# Shaping an antibody interface against a bacterial deaminase

The starting design is an antibody Fv whose VH and VL domains both rest against the target, diaminohydroxyphosphoribosylaminopyrimidine deaminase from Alphaproteobacteria. All structures and outcomes here are computed predictions, untested by experiment.

Target sequence (possibly one domain of the enzyme): MPKLKADEFYMRRALELAQAQLGRTEPNPAVGCVLVRKGAIVGEGVTADGGRPHAETQAIKMAGSRAQQATAYVTLEPCSHYGQTPPCAKALIEAGIARCVIACIDPYPQVNWRGAALLQESGIDTVIGCCENEALELNAKFFKQVLAK

Starting design: VH: DVQLQESGPSLVKPSQTLSLTCSVTGDSVTNNGWSWIRKFPGNRLEYMGYVSPSGSTYYNPSLKSRISITRDTSKNQYYLDLNSVTTEDTATYYCANLQLSYWGQGTLVTVSA VL: DIVLTQSPATLSVTPGNSVSLSCRASQSVVFMLHWYQQKSHESPRLLIKAADILDSGIPSRFSGSGSGTDFTLSINSVETEDFGMYFCQQDTKQLRTFGGGTKLEIK

Predicted complex (target, then binder):
């Protein structure tokens, strides 16, 4: 499967997971994460009720050692400074992922681009914009609330 | 609150490097992403690129081989270098935050022999 | 590149009348469409963010609407300080793009 088409396939799975949680994660966005290694899903996660645990953390826990060298598909830019737990971008780095595909950047000014930049700086092959419009529509209410402030 | 101000030469000769400075006050240059935008004669705006809070950069593909955006955290400034300029690079240059909600006043740079 | 087409290019209006400015995107930008005002010898000023959110300090006579590819900026009861250029801008992609602008001038 061509890399672009494969990326869209797995990202749509992550979006399906997030869609199923929509309305249950407020005031936080609904995020999906899928970890893929050698063409197989090795981990999945979605923002739990009320916002925690984060999708990335759950996916990493499910994959265990198989997260090493995996590709992560995340519907929203991994957080860099959100809450009191370690940033999700840092968790992905520590799990040893090789590649991260992000559907959309978080438009919130304090988060905007910081998670993606952290991944790039660590040498992770970072791709932004896969299924971007679908990801923006998924969390449109949350993004507009953040932008209104 | 946040204020941005461009500085640099108003005249640059063809083939030289256009170098501009943006001074940021009211925020740390590491707390946000920062952009360069230019407005050509005729009111066409072009996004040139940004430097992220972590120091990573993005450049407009049309400028990729000629553009560099850097920053100096100790001076709270960030910079634009545009190499090998031609008269087509004559424009008003603006610095702005990544979200394009705060803009500098703009500086006209003319490229002429 | 996402192309933003603004119409009309020039709009002449008598103060006190209302106007609408159009921005059309070559592909969906969902709600990530922003509106700016630029008066002569000034920098761009953000008016509307995310299609319909009024920026802080912007008069309520300005409003935005639309989603996807078709967006409208409305100015109710135009005032003399409103004359100038208006630009739409999208940021659904790393490469931000701007519309060609609408000049609002006194009739």
């Amino acid at each position: 499967m061509p890399k672009l088409k494969a990326d869209e396939f797995y990202m749509r799975r992550a979006l399906e997971l997030a869609q199923a949680q929509l309305g249950r994660t407020e005031p936080n966005p609904a995020v999906g994460c899928v970890l893929v290694r050698k063409g197989a899903i090795v981990g999945e996660g979605v923002t739990a009720d009320g916002g925690r645990p984060h999708a990335e953390t759950q996916a990493i826990k499910m994959a265990g050692s198989r997260a090493q060298q995996a590709t992560a598909y995340v519907t929203l830019e991994p957080c860099s400074h959100y809450g009191q737990t370690p940033p999700c971008a840092k968790a992905l780095i520590e799990a040893g992922i090789a590649r991260c595909v992000i559907a959309c950047i978080d438009p919130y000014p304090q988060v905007n681009w910081r998670g993606a930049a952290l991944l790039q700086e660590s040498g992770i092959d970072t791709v932004i914009g896969c299924c971007e419009n679908e990801a923006l529509e998924l969390n449109a209410k949350f993004f507009k609330q953040v932008l209104a402030k | 609150d946040v204020q941005l101000q461009e500085s640099g030469p108003s005249l640059v000769k063809p083939s030289q490097t256009l170098s501009l400075t943006c001074s940021v006050t009211g925020d740390s240059v590491t707390n946000n992403g920062w952009s360069w935008i230019r407005k050509f004669p005729g009111n066409r705006l072009e996004y040139m690129g940004y430097v992220s809070p972590s120091g990573s950069t993005y450049y407009n593909p049309s400028l990729k081989s000629r553009i560099s955006i850097t920053r100096d955290t100790s001076k709270n400034q960030y910079y634009l270098d545009l190499n090998s300029v031609t008269t087509e690079d004559t424009a008003t240059y603006y610095c702005a935050n990544l979200q394009l909600s705060y803009w500098g006043q703009g500086t006209l740079v003319t490229v002429s022999a | 590149d996402i192309v933003l087409t603004q119409s009309p290019a020039t709009l002449s209006v008598t103060p006190g009348n209302s106007v609408s400015l159009s921005c059309r995107a070559s592909q969906s930008v969902v709600f990530m469409l922003h509106w700016y005002q630029q008066k002569s010898h000034e920098s761009p000023r953000l008016l509307i963010k995310a299609a319909d959110i009024l920026d802080s300090g912007i008069p309520s006579r300005f409003s935005g609407s639309g989603s996807g590819t078709d967006f409208t900026l409305s100015i109710n009861s135009v005032e003399t300080e409103d004359f100038g250029m208006y630009f739409c801008q999208q940021d659904t992609k790393q490469l931000r793009t701007f519309g060609g602008g609408t000049k609002l001038e006194i009739k």

Numbering runs sequentially along each chain. Binder residues are marked VH or VL, and unmarked residues belong to the target. VH meets loop residues P109, N112 and W113, along with helical R114 and E121. VL lies mostly along the helical stretch from E132 to A148, with salt bridges to E132 and K144.

Each candidate is made from the incumbent, the best design so far, and compared with it.

## VL: S to I at position 28

With S to I at VL position 28, is predicted binding tighter, looser or the same?

Looser. In CDR-L1, VL S28 hydrogen-bonds to N133 through its backbone. Isoleucine could in principle do likewise, but the candidate cannot be placed reliably, so the cause is unclear. The starting design remains the incumbent.

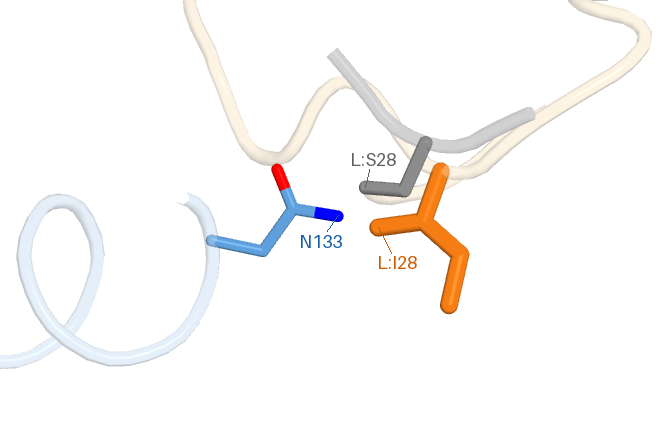
S to I at VL position 28 beside N133, with the old side chain gray, the new one orange and target residues blue. Only one of the repeated predictions is pictured each time, with dashes for its possible hydrogen bonds; the description keeps to bonds found in a majority of the models.

## VH: G to F at position 33 and S to N at position 54

True or false: G to F at VH position 33, together with S to N at VH position 54, would boost predicted affinity.

True, and by a wide margin. The CDR-H1 glycine has no consistent contact, whereas VH F33 lies against W113 and R114, both good partners for an aromatic ring. In CDR-H2, VH N54 keeps serine's contact with E121 and adds a hydrogen bond to it. VH N32 also gains a hydrogen bond to R114, and VL M32 reaches P107. The changes arrive together, so neither earns sole credit. Both enter the new incumbent.

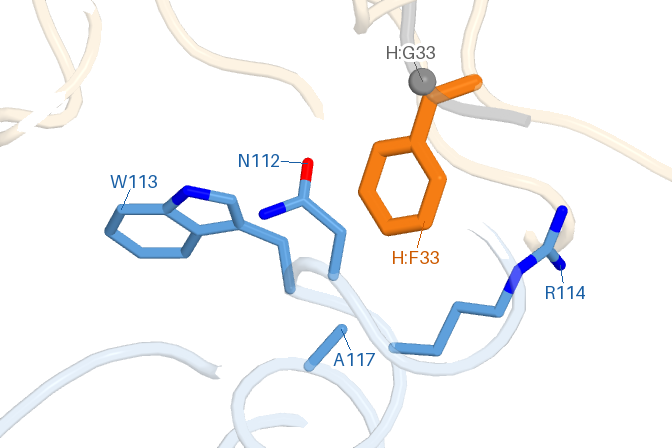
G to F at VH position 33, with N112, W113, R114 and A117.

## VL: F to L at position 31

What would you expect from F to L at VL position 31?

Expect weaker binding. VL F31, in CDR-L1, spans L136, A140, F143 and K144. Leucine keeps A140 and K144 but loses L136 and F143, which suggests it is too small to cover this largely nonpolar patch. Phenylalanine stays.

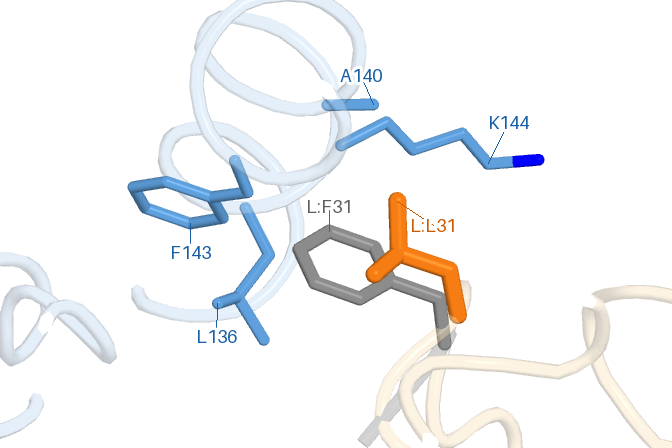
F to L at VL position 31, with L136, A140, F143 and K144.

## VL: F to W at position 31

Does the model favor F to W at VL position 31, disfavor it, or see no difference?

It disfavors it, predicting looser binding. Tryptophan keeps phenylalanine's partners, reaches P107 and hydrogen-bonds to the backbone of L136, while VL M32 loses P107. Extra contacts evidently need not help. With smaller and larger side chains both faring worse, phenylalanine seems the best fit of those tried, and it remains.

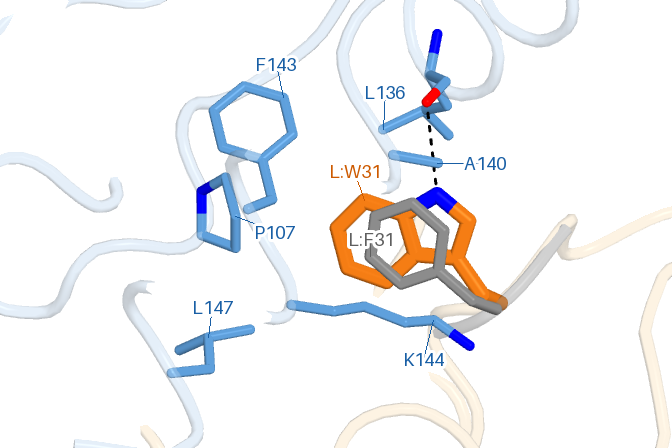
F to W at VL position 31, with P107, L136, A140, F143, K144 and L147.

## VL: D to L at position 52

True or false: D to L at VL position 52 would raise modelled affinity.

False; modelled affinity falls sharply. VL D52, in CDR-L2, forms a salt bridge with K144, which uncharged leucine cannot do. The candidate has no dependable placement, but losing that charge pair is a plausible cause. The incumbent stands.

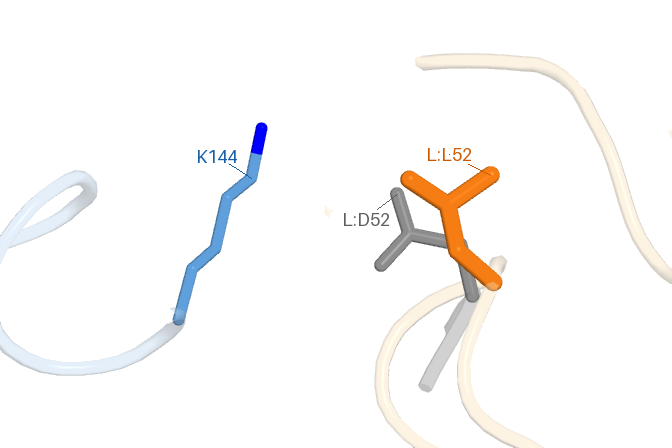
D to L at VL position 52, with K144.

## VL: I to E at position 53

What should happen to binding with I to E at VL position 53?

Expect it to be much weaker. VL I53, also in CDR-L2, rests against K144, L147 and A148. With glutamate, the model is unsure how the proteins meet. Despite the nearby lysine, this spot probably needs a nonpolar side chain, since burying a charge against leucine and alanine is costly. Isoleucine stays.

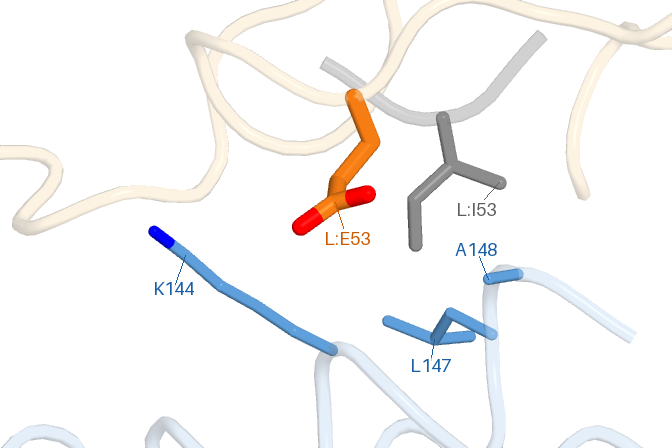
I to E at VL position 53, with K144, L147 and A148.

## VL: Q to M at position 94

What is the computed verdict on Q to M at VL position 94: tighter, looser or the same?

Far looser. Methionine lies against W113 from CDR-L3 just as glutamine does, and VH F33 even gains contact with A117. These contacts do not explain the drop. The change is discarded.

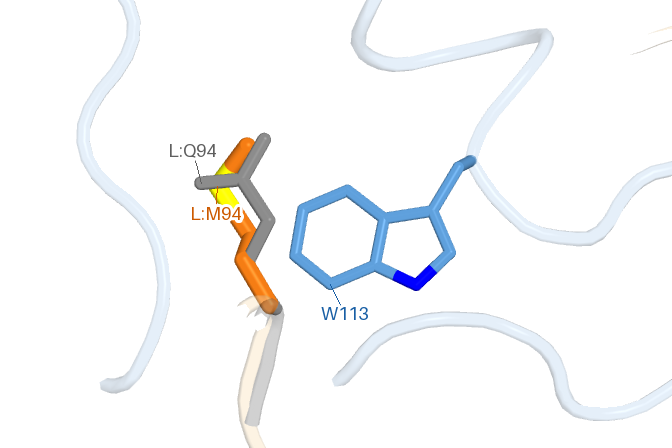
Q to M at VL position 94, with W113.

## VH: Q to Y at position 99

True or false: Q to Y at VH position 99 would strengthen predicted binding.

False; predicted binding weakens greatly. From CDR-H3, VH Q99 touches P109 and hydrogen-bonds to N112. The tyrosine candidate yields no trustworthy arrangement. A bulky, rigid ring may be unable to follow this target loop as a flexible amide can. Glutamine stays.

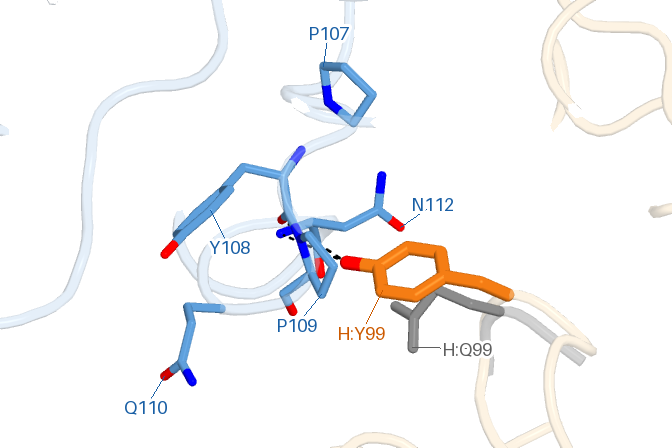
Q to Y at VH position 99, with P107, Y108, P109, Q110 and N112.

## VH: S to V at position 52

What would you expect if S to V were applied at VH position 52?

Expect much weaker binding. VH S52, in CDR-H2, only grazes E121, yet with valine the complex becomes uncertain. So light a contact explains little, though a branched, nonpolar group might crowd the loop or sit poorly near the acid. The incumbent holds.

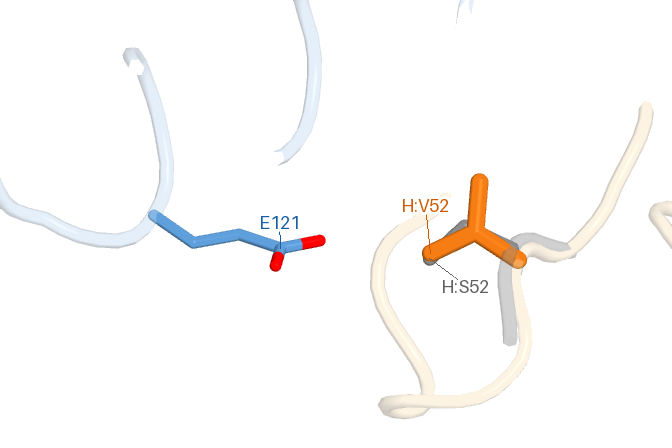
S to V at VH position 52 near E121, with the variant overlaid on the earlier design's pose.

## VL: K to L at position 93

Tighter, looser or the same: what is predicted for K to L at VL position 93?

Looser. The salt bridge from VL K93, in CDR-L3, to E132 gives way to a faint touch. Elsewhere, VH F33 loses R114, VH Q99 loses P109, and VL M32 trades P107 for L136. New hydrogen bonds, from VH N54 to the A117 backbone and from the VL S28 backbone to N133, apparently fail to compensate. The charge pair may help hold the wider interface in position. Lysine stays.

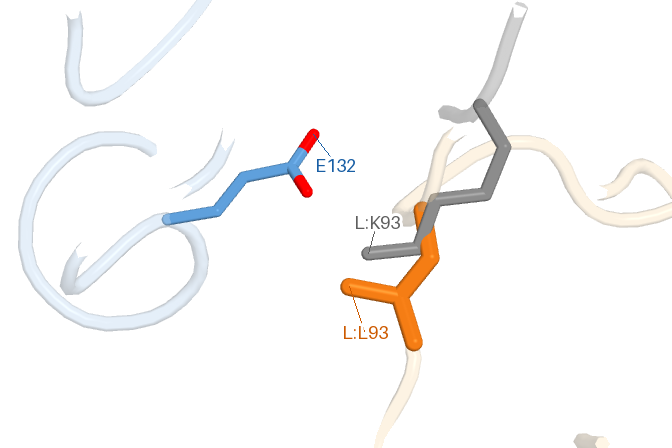
K to L at VL position 93, with E132.

## VH: Y to K at position 50

True or false: Y to K at VH position 50 would improve computed affinity.

False; computed affinity drops steeply. Either residue merely brushes W113 from CDR-H2. With lysine, however, VH N32 loses its hydrogen bond to R114, VH Q99 loses P109 and VL M32 loses P107. Tyrosine may therefore support the surrounding binding loops, and it is kept.

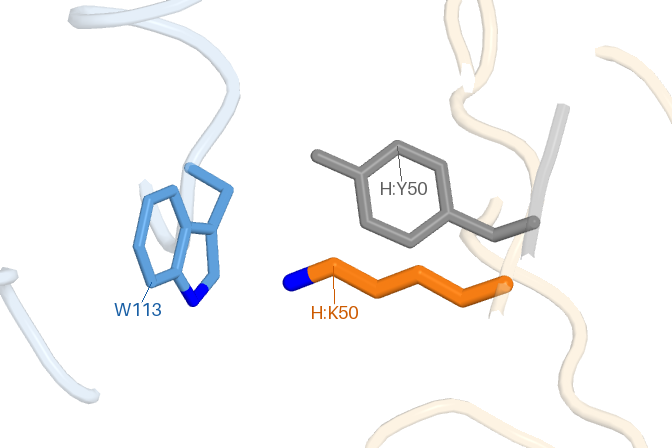
Y to K at VH position 50, with W113.

## VH: P to F at position 53

How would you expect binding to respond to P to F at VH position 53?

Expect stronger binding. The CDR-H2 proline scarcely reaches R114, while phenylalanine settles against R114, A117 and L118. The ring probably helps by covering nonpolar helix surface that proline leaves open. This candidate becomes the incumbent.

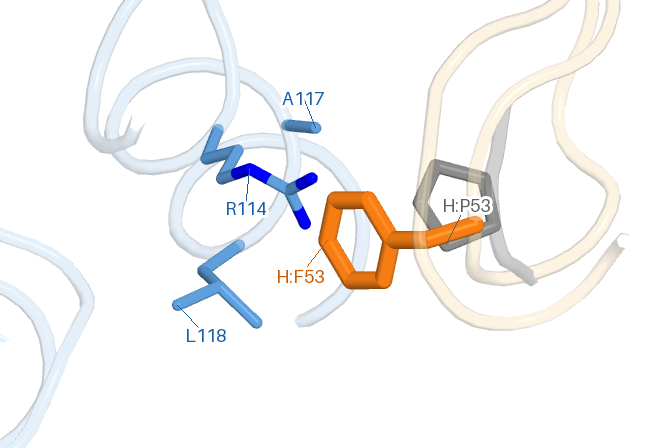
P to F at VH position 53, with R114, A117 and L118.

## VL: T to I at position 92

Does T to I at VL position 92 leave modelled binding tighter, looser or the same?

Tighter. In CDR-L3, threonine only skims E132, whereas isoleucine sits against E132 and L136. It keeps threonine's branched shape but is longer and nonpolar, which likely suits the leucine and the carbon stem of the glutamate. The change joins the incumbent.

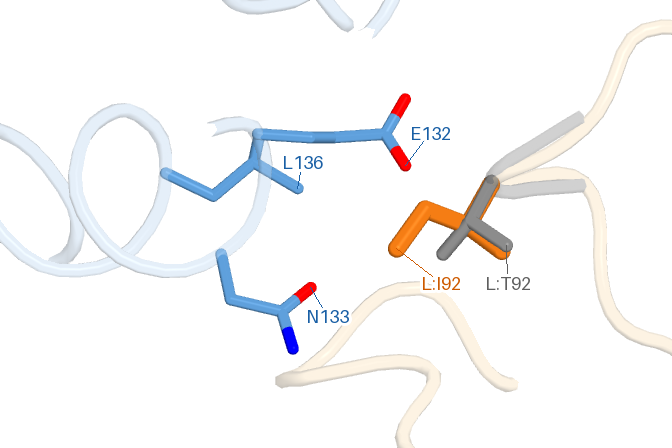
T to I at VL position 92, with E132, N133 and L136.

## VH: N to D at position 32 and N to S at position 54

True or false: N to D at VH position 32, together with N to S at VH position 54, would lift predicted affinity.

False; predicted affinity stays about level. In CDR-H1, VH D32 turns the hydrogen bond with R114 into a salt bridge. VH S54 still hydrogen-bonds to E121 but lies less snugly against it, and VL F31 gains P107. The changes may offset each other, or each may matter little. Neither is carried forward.

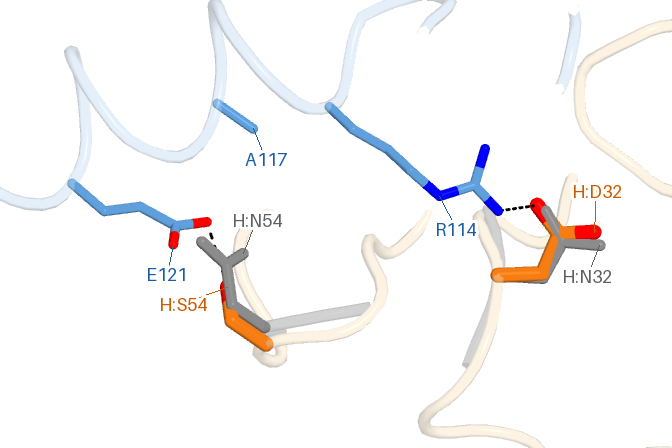
N to D at VH position 32 and N to S at VH position 54, with R114, A117 and E121.

## VL: S to L at position 28 and A to I at position 50

What would you expect from S to L at VL position 28 combined with A to I at VL position 50?

Expect far weaker binding. VL L28 presses on N133, which the incumbent's serine hardly reaches. In CDR-L2, alanine's slight contact with K144 and L147 becomes isoleucine's fuller contact with F143, K144 and L147. Meanwhile, VL F31 loses K144 and VL M32 shifts from P107 to L136. The added bulk may displace useful neighbors, but neither change can be blamed alone. Both are dropped.

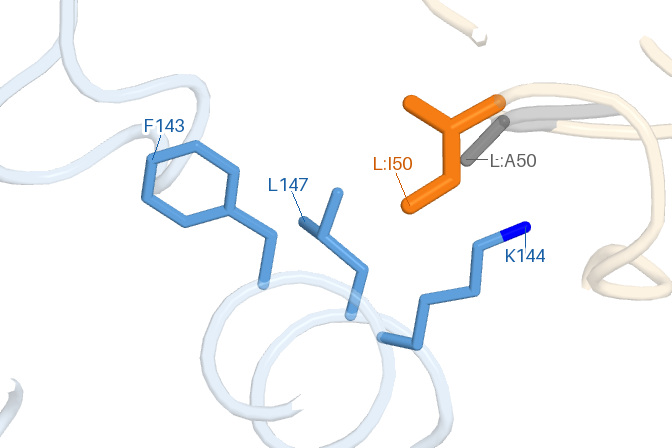
A to I at VL position 50, with F143, K144 and L147.

## What this target wants from a binder

The best design carries G to F at position 33, P to F at position 53 and S to N at position 54 in VH, plus T to I at position 92 in VL. It is predicted to bind far better than the start, with a confidently modelled interface.

Final design: VH: DVQLQESGPSLVKPSQTLSLTCSVTGDSVTNNFWSWIRKFPGNRLEYMGYVSFNGSTYYNPSLKSRISITRDTSKNQYYLDLNSVTTEDTATYYCANLQLSYWGQGTLVTVSA VL: DIVLTQSPATLSVTPGNSVSLSCRASQSVVFMLHWYQQKSHESPRLLIKAADILDSGIPSRFSGSGSGTDFTLSINSVETEDFGMYFCQQDIKQLRTFGGGTKLEIK

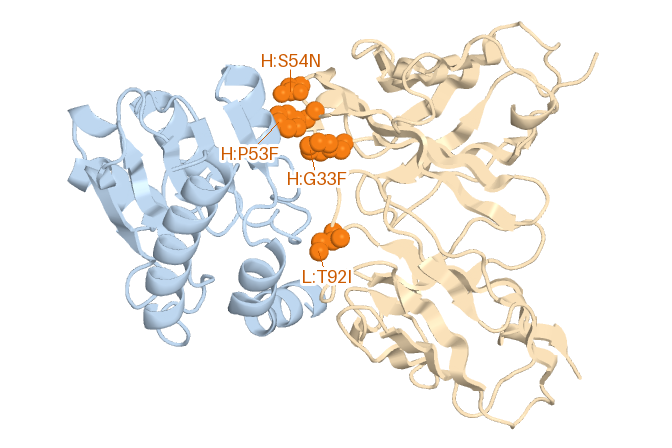
The final complex, with the target pale blue, the binder pale orange and side chains that differ from the start as orange spheres.

On VH, the predictions favor aromatic rings at positions 33 and 53, covering W113, R114, A117 and L118. Polar side chains accompany them: position 32 toward R114, position 54 toward E121 and Q99 toward N112. The support for VH F33 and VH N54 comes from their joint introduction.

On VL, they favor nonpolar cover of the surface from L136 to A148, supplied by F31, I53 and I92. Complementary charges complete the fit, with VL D52 facing K144 and VL K93 facing E132.

The predictions argue against removing those charge pairs, putting an acid at VL position 53, resizing VL F31, or enlarging VL S28, alone or together with VL A50. They also favor keeping VH Y50, VH S52, VH Q99 and VL Q94. Added bulk is favored where it appears to fill open surface without disturbing its neighbors, but a light contact alone does not mean a position is free to change.